Researcher: How does the starting antibody Fv sit on its target, the putative Helicobacter thioredoxin TrxA?

Target: MQNITEKEYGQVTKEGLVVVEFGASWCPDCVRIEPIMQALSKEYEGKVKFYKVNFDDAESLKETLNIRRIPTLLFFKNGVEVGERLIEPGNRLVIENAIKALF

Starting design: VH: EVQLQQSGAELVRPGALVKLSCKASGFTITDHFTHWVKQRPEQGLEWIGWIFPLTGVTIYDPRFRGKASITADTSSNTAYLQLSSLTSEDAAVYYCATEVRTDNDIKWYWGQGTTLTVSA VL: DIQMTQSPSSLFASLGGKVTITCKASQDIYNDLAWFQHKPGKGPRLLIHYASKLAPGIPSRFSGSGSGRDYSFSISNLEPEDIATYYCLQSAGIYTFGGGTKLEIK

The two are predicted to dock like this:
């Protein structure tokens, strides 16, 4: 999954189906879902774009978006945030169902 | 019957290297966080770091980088703490702990502690 | 790095009384805070997680509260078995213990 800065967020979410994860390398729950996110990123390659934002480096963005807990997954369809955010998801089924809902 | 069994007390010389072990029974460590914690006499608890054995990812407190190395062997269900270039400041009781995170709960299982003595 | 300032460092109280210990974080930690009891010769014991949730098997005379940077832990109806050192632990960054509070009962 590609790491992006808060300045790139607006550009990468403008078009298509996009998943953005807010997380951090020190975050246990982020580390726990990392194998799941890597697998899903590979399975949906070419269909859904996956990005990571470092929570500690995105002070303005996380305040604007009201991101308080990590990992938090946001879902976009053609520049519009859709569905419910996943806050601290722990299993593949929950995450993959949210991805499938983009279609 | 969940248990973390730590290796026995160690007496080592300054400059040496030691490897402490922490064997889990009653659960598997693979997809949980195993921590190491230091307590010197008359001092508080100091968090050293954790490992997520499934991926091998480790995180350390900056004060222990270069001093501590945390590893795990999922086939033996055992985590390890290696301490290098030992000094009297490393003499302490070392605890391992496994933090199990579930959807609505957090559980902590602790080992009994391993005493490390460093003497000339 | 998130600094945790735990107060007081030591505390004397009477049986049946109530004590309160505080931890202040250097930044918001979003209730990612646990309280542990530690007695000599044993591993620590989880009392409270997520700032206010009582761990299984822990008596209700233990409680936690707080938000943002400011967190409190209380023991009511103090018993002799409560003689211990108490620590907060934040998990909102690289994990950091508070300095500890040694509780004595006079």
């Amino acid at each position: 999954m590609q790491n992006i800065t808060e300045k790139e967020y607006g550009q990468v979410t403008k078009e298509g189906l996009v998943v953005v994860e807010f997380g951090a390398s020190w975050c246990p729950d982020c580390v726990r879902i990392e194998p799941i996110m890597q697998a899903l990123s590979k399975e949906y390659e070419g269909k859904v774009k996956f990005y990571k934002v470092n929570f500690d480096d995105a002070e303005s963005l996380k305040e604007t978006l009201n991101i308080r807990r990590i990992p938090t997954l946001l879902f976009f369809k053609n520049g519009v945030e859709v569905g419910e955010r996943l806050i601290e998801p722990g299993n593949r089924l929950v995450i993959e169902n949210a991805i499938k809902a983009l279609f | 019957e969940v248990q973390l069994q730590q290796s026995g007390a160690e007496l080592v010389r300054p400059g040496a290297l030691v490897k402490l072990s922490c064997k889990a029974s009653g659960f598997t460590i693979t997809d949980h966080f195993t921590h190491w914690v230091k307590q010197r006499p008359e001092q508080g608890l100091e968090w050293i770091g954790w490992i997520f054995p499934l991926t091998g990812v480790t995180i350390y407190d900056p004060r222990f980088r270069g001093k501590a190395s945390i590893t795990a062997d999922t086939s033996s269900n055992t985590a390890y703490l290696q301490l290098s270039s030992l000094t009297s400041e490393d003499a302490a009781v070392y605890y391992c702990a496994t933090e199990v995170r579930t959807d609505n709960d957090i559980k902590w299982y602790w080992g009994q502690g391993t005493t490390l003595t460093v003497s000339a | 790095d998130i600094q945790m300032t735990q107060s007081p460092s030591s505390l004397f109280a009477s049986l049946g009384g109530k004590v309160t210990i505080t931890c202040k974080a250097s930044q918001d930690i979003y209730n990612d805070l646990a309280w542990f009891q530690h007695k000599p010769g044993k591993g620590p014991r989880l009392l409270i997680h997520y700032a206010s949730k009582l761990a299984p098997g822990i008596p209700s005379r233990f409680s936690g509260s707080g938000s943002g940077r400011d967190y409190s832990f209380s023991i009511s109806n103090l018993e002799p078995e409560d003689i211990a050192t108490y620590y907060c632990l934040q998990s909102a960054g690289i994990y950091t213990f508070g300095g500890g509070t040694k509780l004595e009962i006079k």

Modeller: All structures and outcomes here are computed predictions, untested by experiment. Numbering runs sequentially along each chain, without an antibody scheme.

VH Phe33, Trp50, Phe52, Thr55 and Val57 cover a helical patch of target Pro28, Val31, Arg32 and Pro35. VL Tyr95 and VH Arg101 also touch Pro28, and the arginine forms a salt bridge with target Asp29. On the target's loops, VH Ile59 meets Trp26, VL Tyr30 lies against Arg68, and VL Asp32 pairs with Arg69.

Researcher: With that as the template, how does a candidate carrying VH D31W, VH T55L and VL G93W fare?

Modeller: It ranks far worse, with no reliable pose. In the template, VH Thr55 rests on target Pro35, while VH Asp31 and VL Gly93 graze Arg32 and Trp26. Larger side chains may crowd these edges, but no single replacement can be blamed.

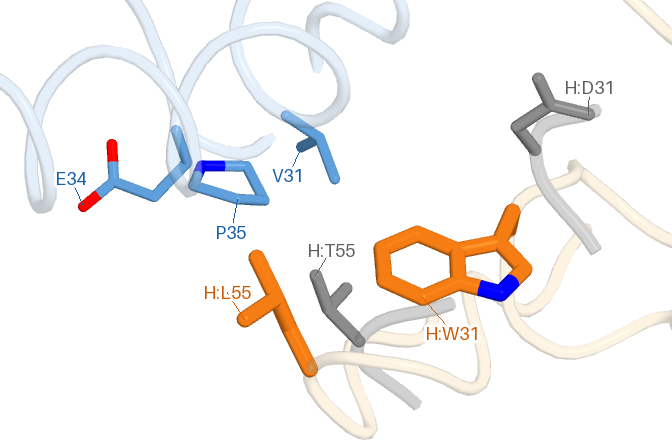
VH T55L and D31W near target Val31, Glu34 and Pro35, with old side chains gray, new ones orange and target residues blue. Only one of the repeated predictions is pictured each time, with dashes for its possible hydrogen bonds; the description keeps to bonds found in a majority of the models.

Researcher: What about VL A92G?

Modeller: Predicted binding is stronger, and this becomes the template. Either residue only brushes target Trp26, but VH Arg101 gains a backbone hydrogen bond with target Arg32. Glycine's flexibility may let the loops settle differently, though the local contacts don't explain the gain.

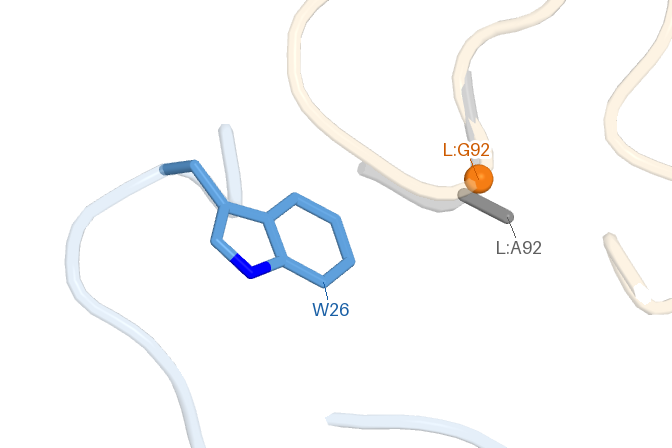
VL A92G beside target Trp26.

Researcher: And VH T55S and R101G with VL G92A?

Modeller: That ranks far worse, and its placement is uncertain. Glycine cannot keep VH Arg101's salt bridge to target Asp29, serine offers Pro35 less surface, and alanine undoes the previous improvement. Any of these could contribute.

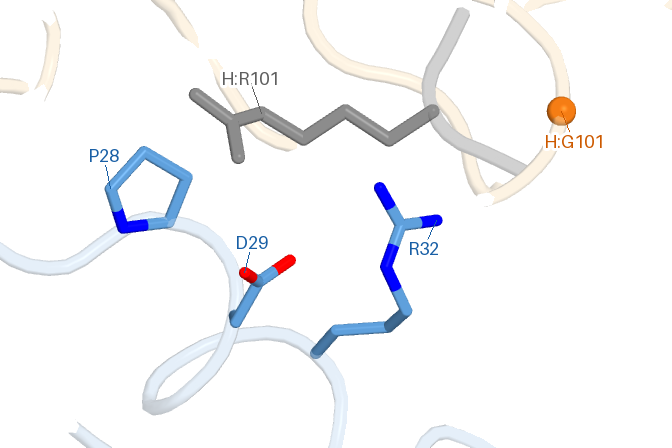
VH R101G with target Pro28, Asp29 and Arg32.

Researcher: Suppose we combine VH F33I, VH R101F and VL Y95G?

Modeller: Predicted binding is much weaker, and no dependable pose emerges. All three original residues touch target Pro28, so the candidate probably disrupts the proline's surroundings while also removing the charge that pairs with Asp29.

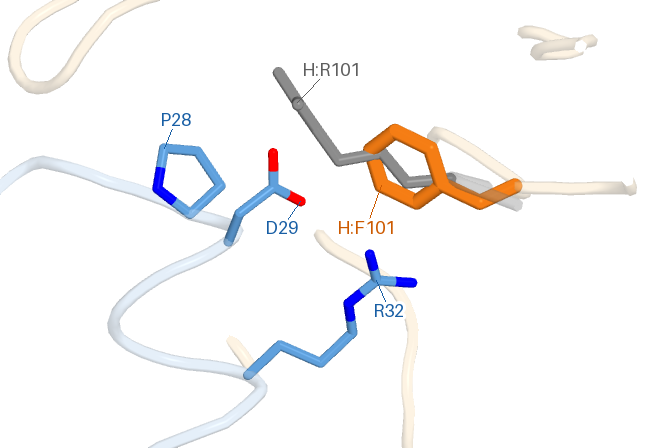
VH R101F laid onto the template's pose, with target Pro28, Asp29 and Arg32.

Researcher: What does VH R101H do alone?

Modeller: It ranks far worse, leaving the pose unresolved. Histidine is shorter than arginine and mostly neutral, so it is probably a poor partner for target Asp29. Here the loss belongs to one replacement.

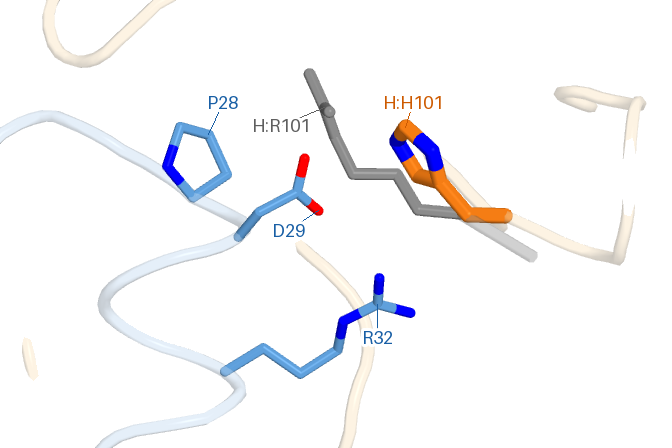
VH R101H overlaid on the template's pose, near target Pro28, Asp29 and Arg32.

Researcher: How about VH F52Y with VL Y30F and Y95Q?

Modeller: The ranking is far worse, without a trustworthy pose. VH Phe52, against target Val31 and Arg32, gains a hydroxyl, and VL Tyr30, against Phe55 and Arg68, loses one. Glutamine removes a ring from Pro28. Their effects can't be separated.

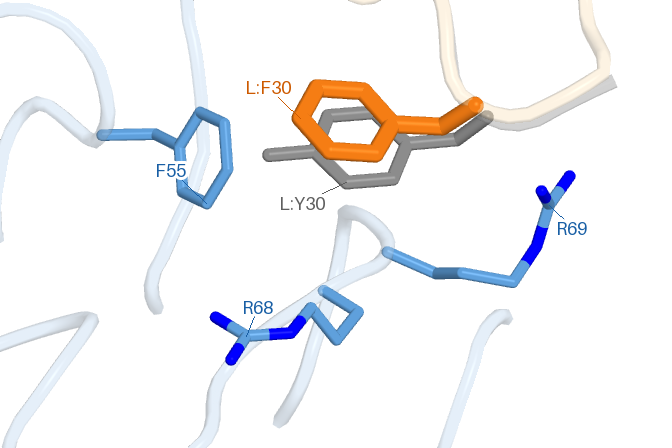
VL Y30F placed on the template's pose, with target Phe55, Arg68 and Arg69.

Researcher: What happens with VL D32P?

Modeller: Predicted binding is weaker. Proline makes no lasting contact where aspartate paired with target Arg69. VL Tyr30 also loses its backbone hydrogen bond to Arg69, and VH Ile59 leaves Trp26. New contacts, from VH Phe33 to target Arg32 and VH Asp103 to target Asn91, apparently don't compensate.

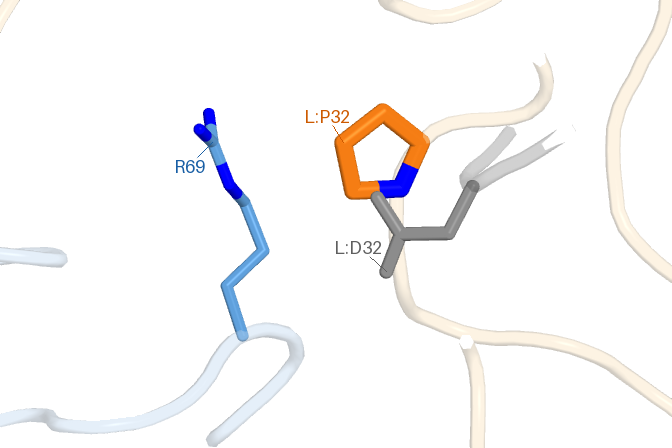
VL D32P beside target Arg69.

Researcher: And VH R101Y with VL Y50G and G92M?

Modeller: This candidate ranks far worse and cannot be placed with confidence. Tyrosine lacks the charge for target Asp29, and glycine removes the VL Tyr50 ring that lies against Arg69. Methionine adds bulk near Trp26, with an unknown share in the result.

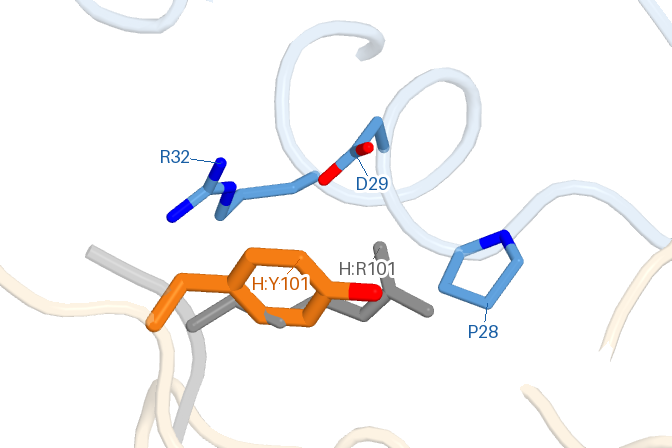
VH R101Y superposed on the template's pose, with target Pro28, Asp29 and Arg32.

Researcher: What about VL Y95R by itself?

Modeller: Predicted binding is much weaker, with no credible pose. Tyrosine sits against target Pro28, and aromatic faces pack well on proline rings. A flexible, charged arginine probably cannot supply that fit.

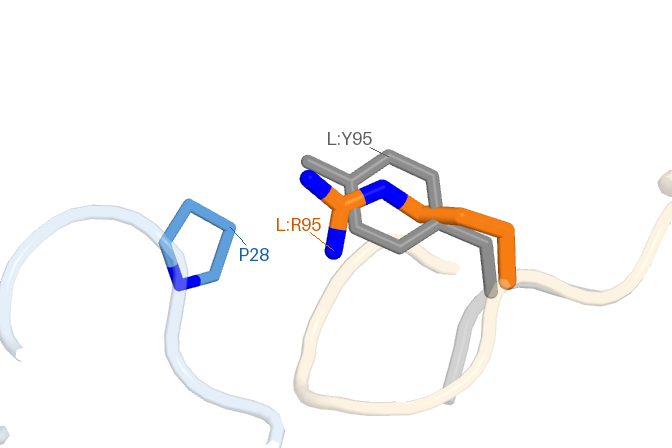
VL Y95R laid onto the template's pose, beside target Pro28.

Researcher: How do VH L54V, VL G93I and VL I94V do together?

Modeller: They rank far worse, and the pose is uncertain. VH Leu54 only skims target Pro35, and the two VL residues skim Trp26. Such light contacts don't explain the loss, though altered loop shape might.

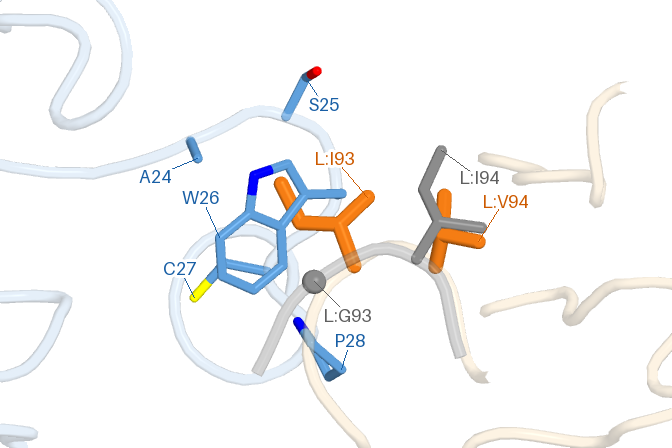
VL G93I and I94V overlaid on the template's pose, along target Ala24 through Pro28.

Researcher: And VH F33V and L54E with VL Y95Q?

Modeller: Predicted binding is far weaker, with no reliable placement. The candidate removes aromatic rings from target Pro28 on both chains and introduces a charge near Pro35. The lost packing is a plausible cause, but isn't isolated.

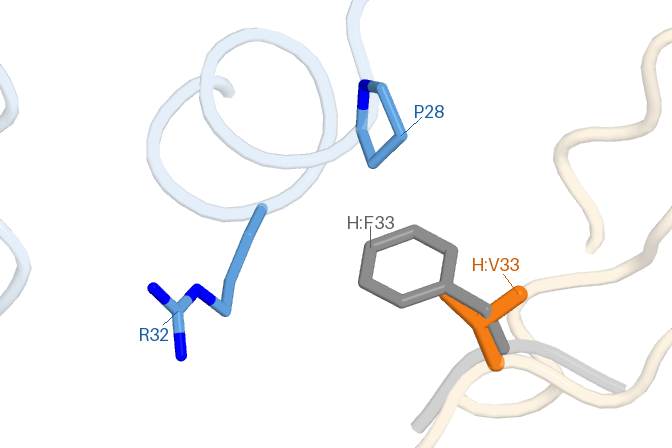
VH F33V placed on the template's pose, with target Pro28 and Arg32.

Researcher: What comes of VH T28S with VL Y30R and K53R?

Modeller: It ranks better and becomes the template. VL Arg30 keeps tyrosine's packing on target Phe55 and Arg68 and the backbone hydrogen bond to Arg69, and adds a hydrogen bond to Arg68's backbone. VL Asp28 now pairs with Arg68 too. The other replacements make no steady target contact, so Arg30 is the likeliest contributor, though that is an inference.

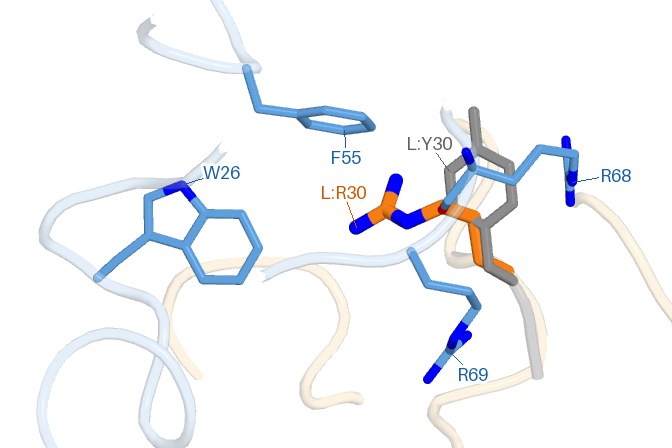
VL Y30R among target Trp26, Phe55, Arg68 and Arg69.

Researcher: How about VH F33L with VL S91N and G92F?

Modeller: That ranks far worse, and no convincing pose appears. Leucine lacks the flat face VH Phe33 presents to target Pro28, while both VL replacements enlarge residues at the edge of Trp26. Lost packing or crowding could be responsible.

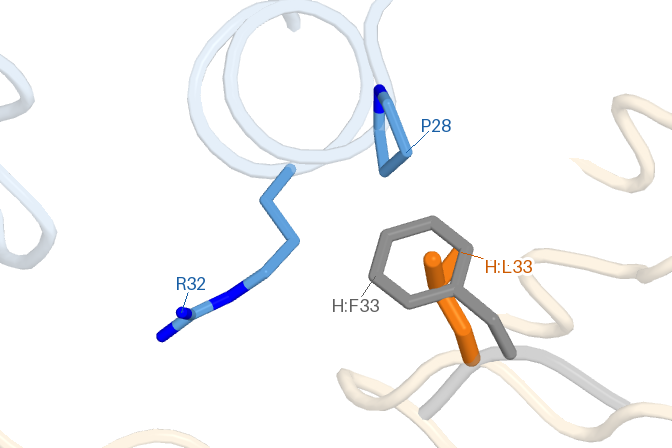
VH F33L with target Pro28 and Arg32.

Researcher: And VH H32D with VL N31D and G93H?

Modeller: Predicted binding is stronger, so all three enter the template. VH Asp32 forms a salt bridge with target Arg32, where histidine had no steady contact. VL Asp31 stays clear of the target, and VL His93, like glycine, only grazes Trp26. VH Phe33 also gains packing on Arg32, and VL Ile94 on Trp26. The new charge pair looks helpful, but credit stays with the group.

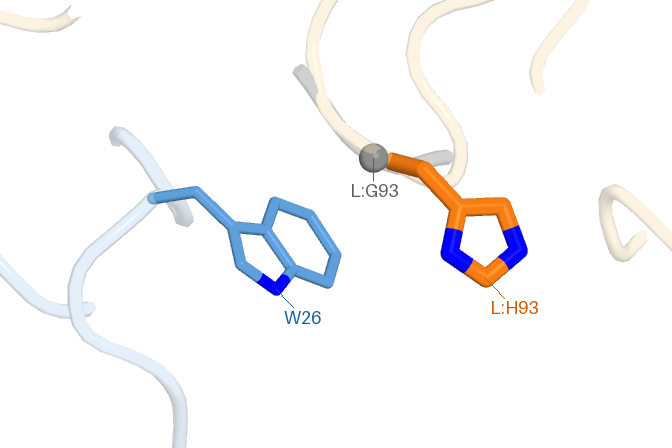
VL G93H beside target Trp26.

Researcher: What does VH R101D do?

Modeller: It ranks far worse. Aspartate loses arginine's bonds to target Asp29 and Arg32, and would presumably repel Asp29. The pose shifts, and VL Arg30 and Asp32 lose their polar bonds to the target's Arg68–Arg69 loop.

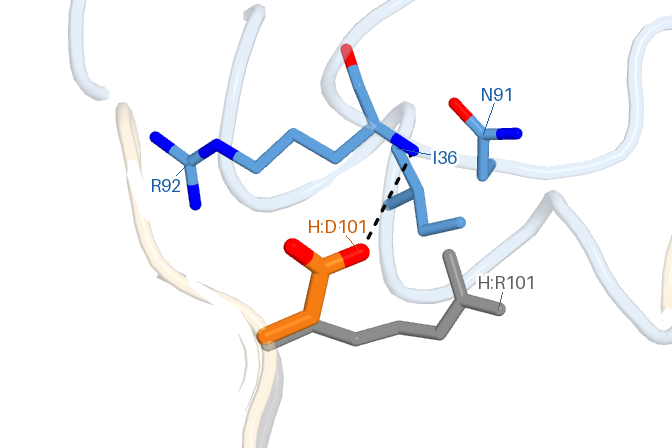
VH R101D, with the old binder laid onto the new pose, near target Ile36, Asn91 and Arg92.

Researcher: Suppose we take VH F33W with VL R30G and I94L?

Modeller: Predicted binding is much weaker. Tryptophan keeps the packing on target Pro28 and Arg32 and adds a hydrogen bond to Pro28's backbone, and VL Asp31 pairs with Arg69. However, glycine gives up VL Arg30's hold on Phe55, Arg68 and Arg69, and leucine hardly reaches Trp26. Those losses probably dominate.

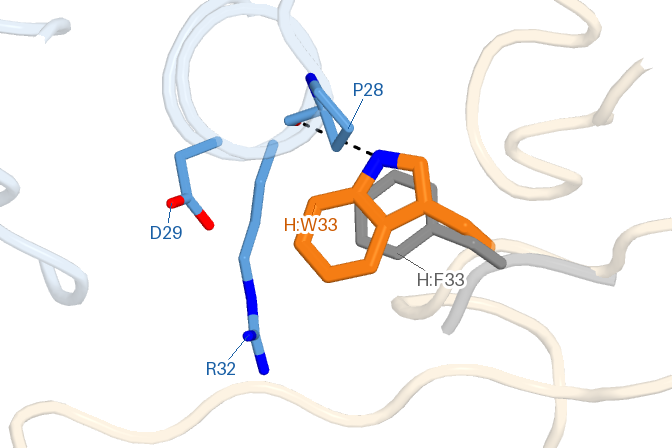
VH F33W with target Pro28, Asp29 and Arg32.

Researcher: What about VH I59N with VL I94A and Y95W?

Modeller: The candidate ranks far worse. Replacing both isoleucines strips packing from target Trp26, and tryptophan fails to keep tyrosine's contact with Pro28. VH gains contacts with target Val31 and Arg32, but its Arg101 comes close to Arg32's like charge. The lost nonpolar contact is a likely cause.

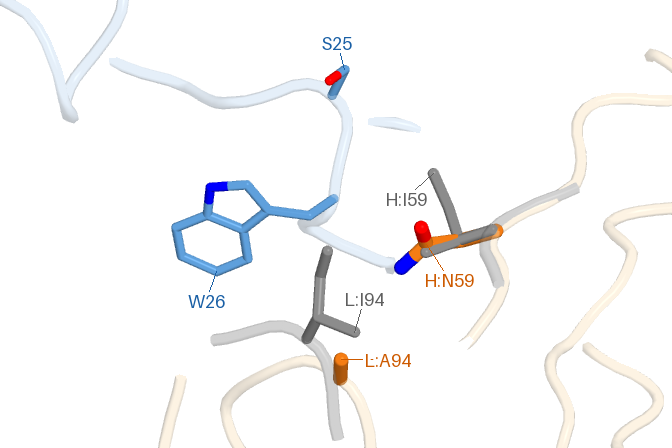
VH I59N and VL I94A near target Ser25 and Trp26.

Researcher: And VH F52W and V57G with VL I94T?

Modeller: It ranks far worse. Tryptophan extends phenylalanine's packing to target Pro35, and VH Glu99 pairs with target Arg32. But glycine abandons Val31, threonine trades packing on Trp26 for a backbone hydrogen bond, and VH Trp50 leaves Pro28. VH Arg101 again nears Arg32's positive charge. The gains seem unable to offset all this.

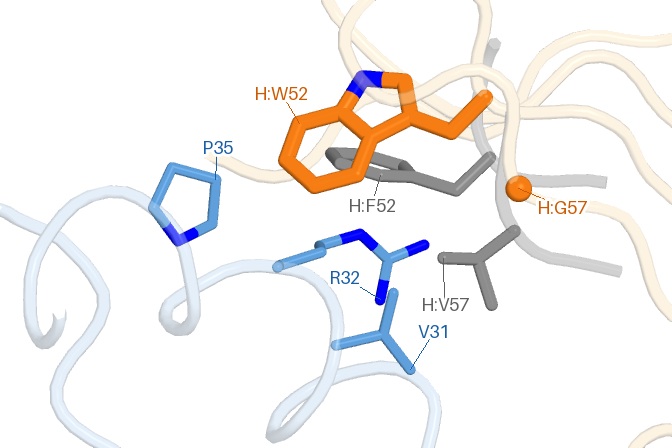
VH F52W and V57G with target Val31, Arg32 and Pro35.

Researcher: Which design is best overall?

Modeller: The one carrying VH T28S and H32D with VL Y30R, N31D, K53R, A92G and G93H. It ranks far better than the start, and its predicted interface is confident.

Final design: VH: EVQLQQSGAELVRPGALVKLSCKASGFSITDDFTHWVKQRPEQGLEWIGWIFPLTGVTIYDPRFRGKASITADTSSNTAYLQLSSLTSEDAAVYYCATEVRTDNDIKWYWGQGTTLTVSA VL: DIQMTQSPSSLFASLGGKVTITCKASQDIRDDLAWFQHKPGKGPRLLIHYASRLAPGIPSRFSGSGSGRDYSFSISNLEPEDIATYYCLQSGHIYTFGGGTKLEIK

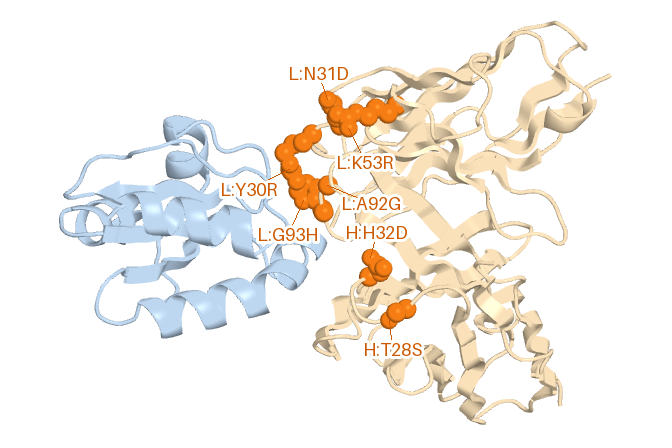
The final complex, with the target pale blue, the binder pale orange and side chains that differ from the start as orange spheres.

Researcher: So what does this target want from a binder?

Modeller: The predictions favor nonpolar packing bordered by matched charges. Single replacements give the clearest support: arginine at VH 101 for target Asp29, tyrosine at VL 95 for Pro28, aspartate at VL 32 for Arg69, and glycine over alanine at VL 92.

Contacts and combined replacements suggest keeping aromatics at VH 33, 50 and 52 over target Pro28, Val31 and Arg32, with VH Val57 on Val31 and VH Thr55 on Pro35. Isoleucines at VH 59 and VL 94 suit Trp26. Aspartates at VH 32 and VL 28 match target Arg32 and Arg68, while VL Arg30 supplies packing and backbone bonds at Arg68 and Arg69, despite the nearby like charge.

The predictions argue against removing or reversing the charge facing Asp29, and against thinning the packing around Pro28 and Trp26, even when new contacts appear elsewhere.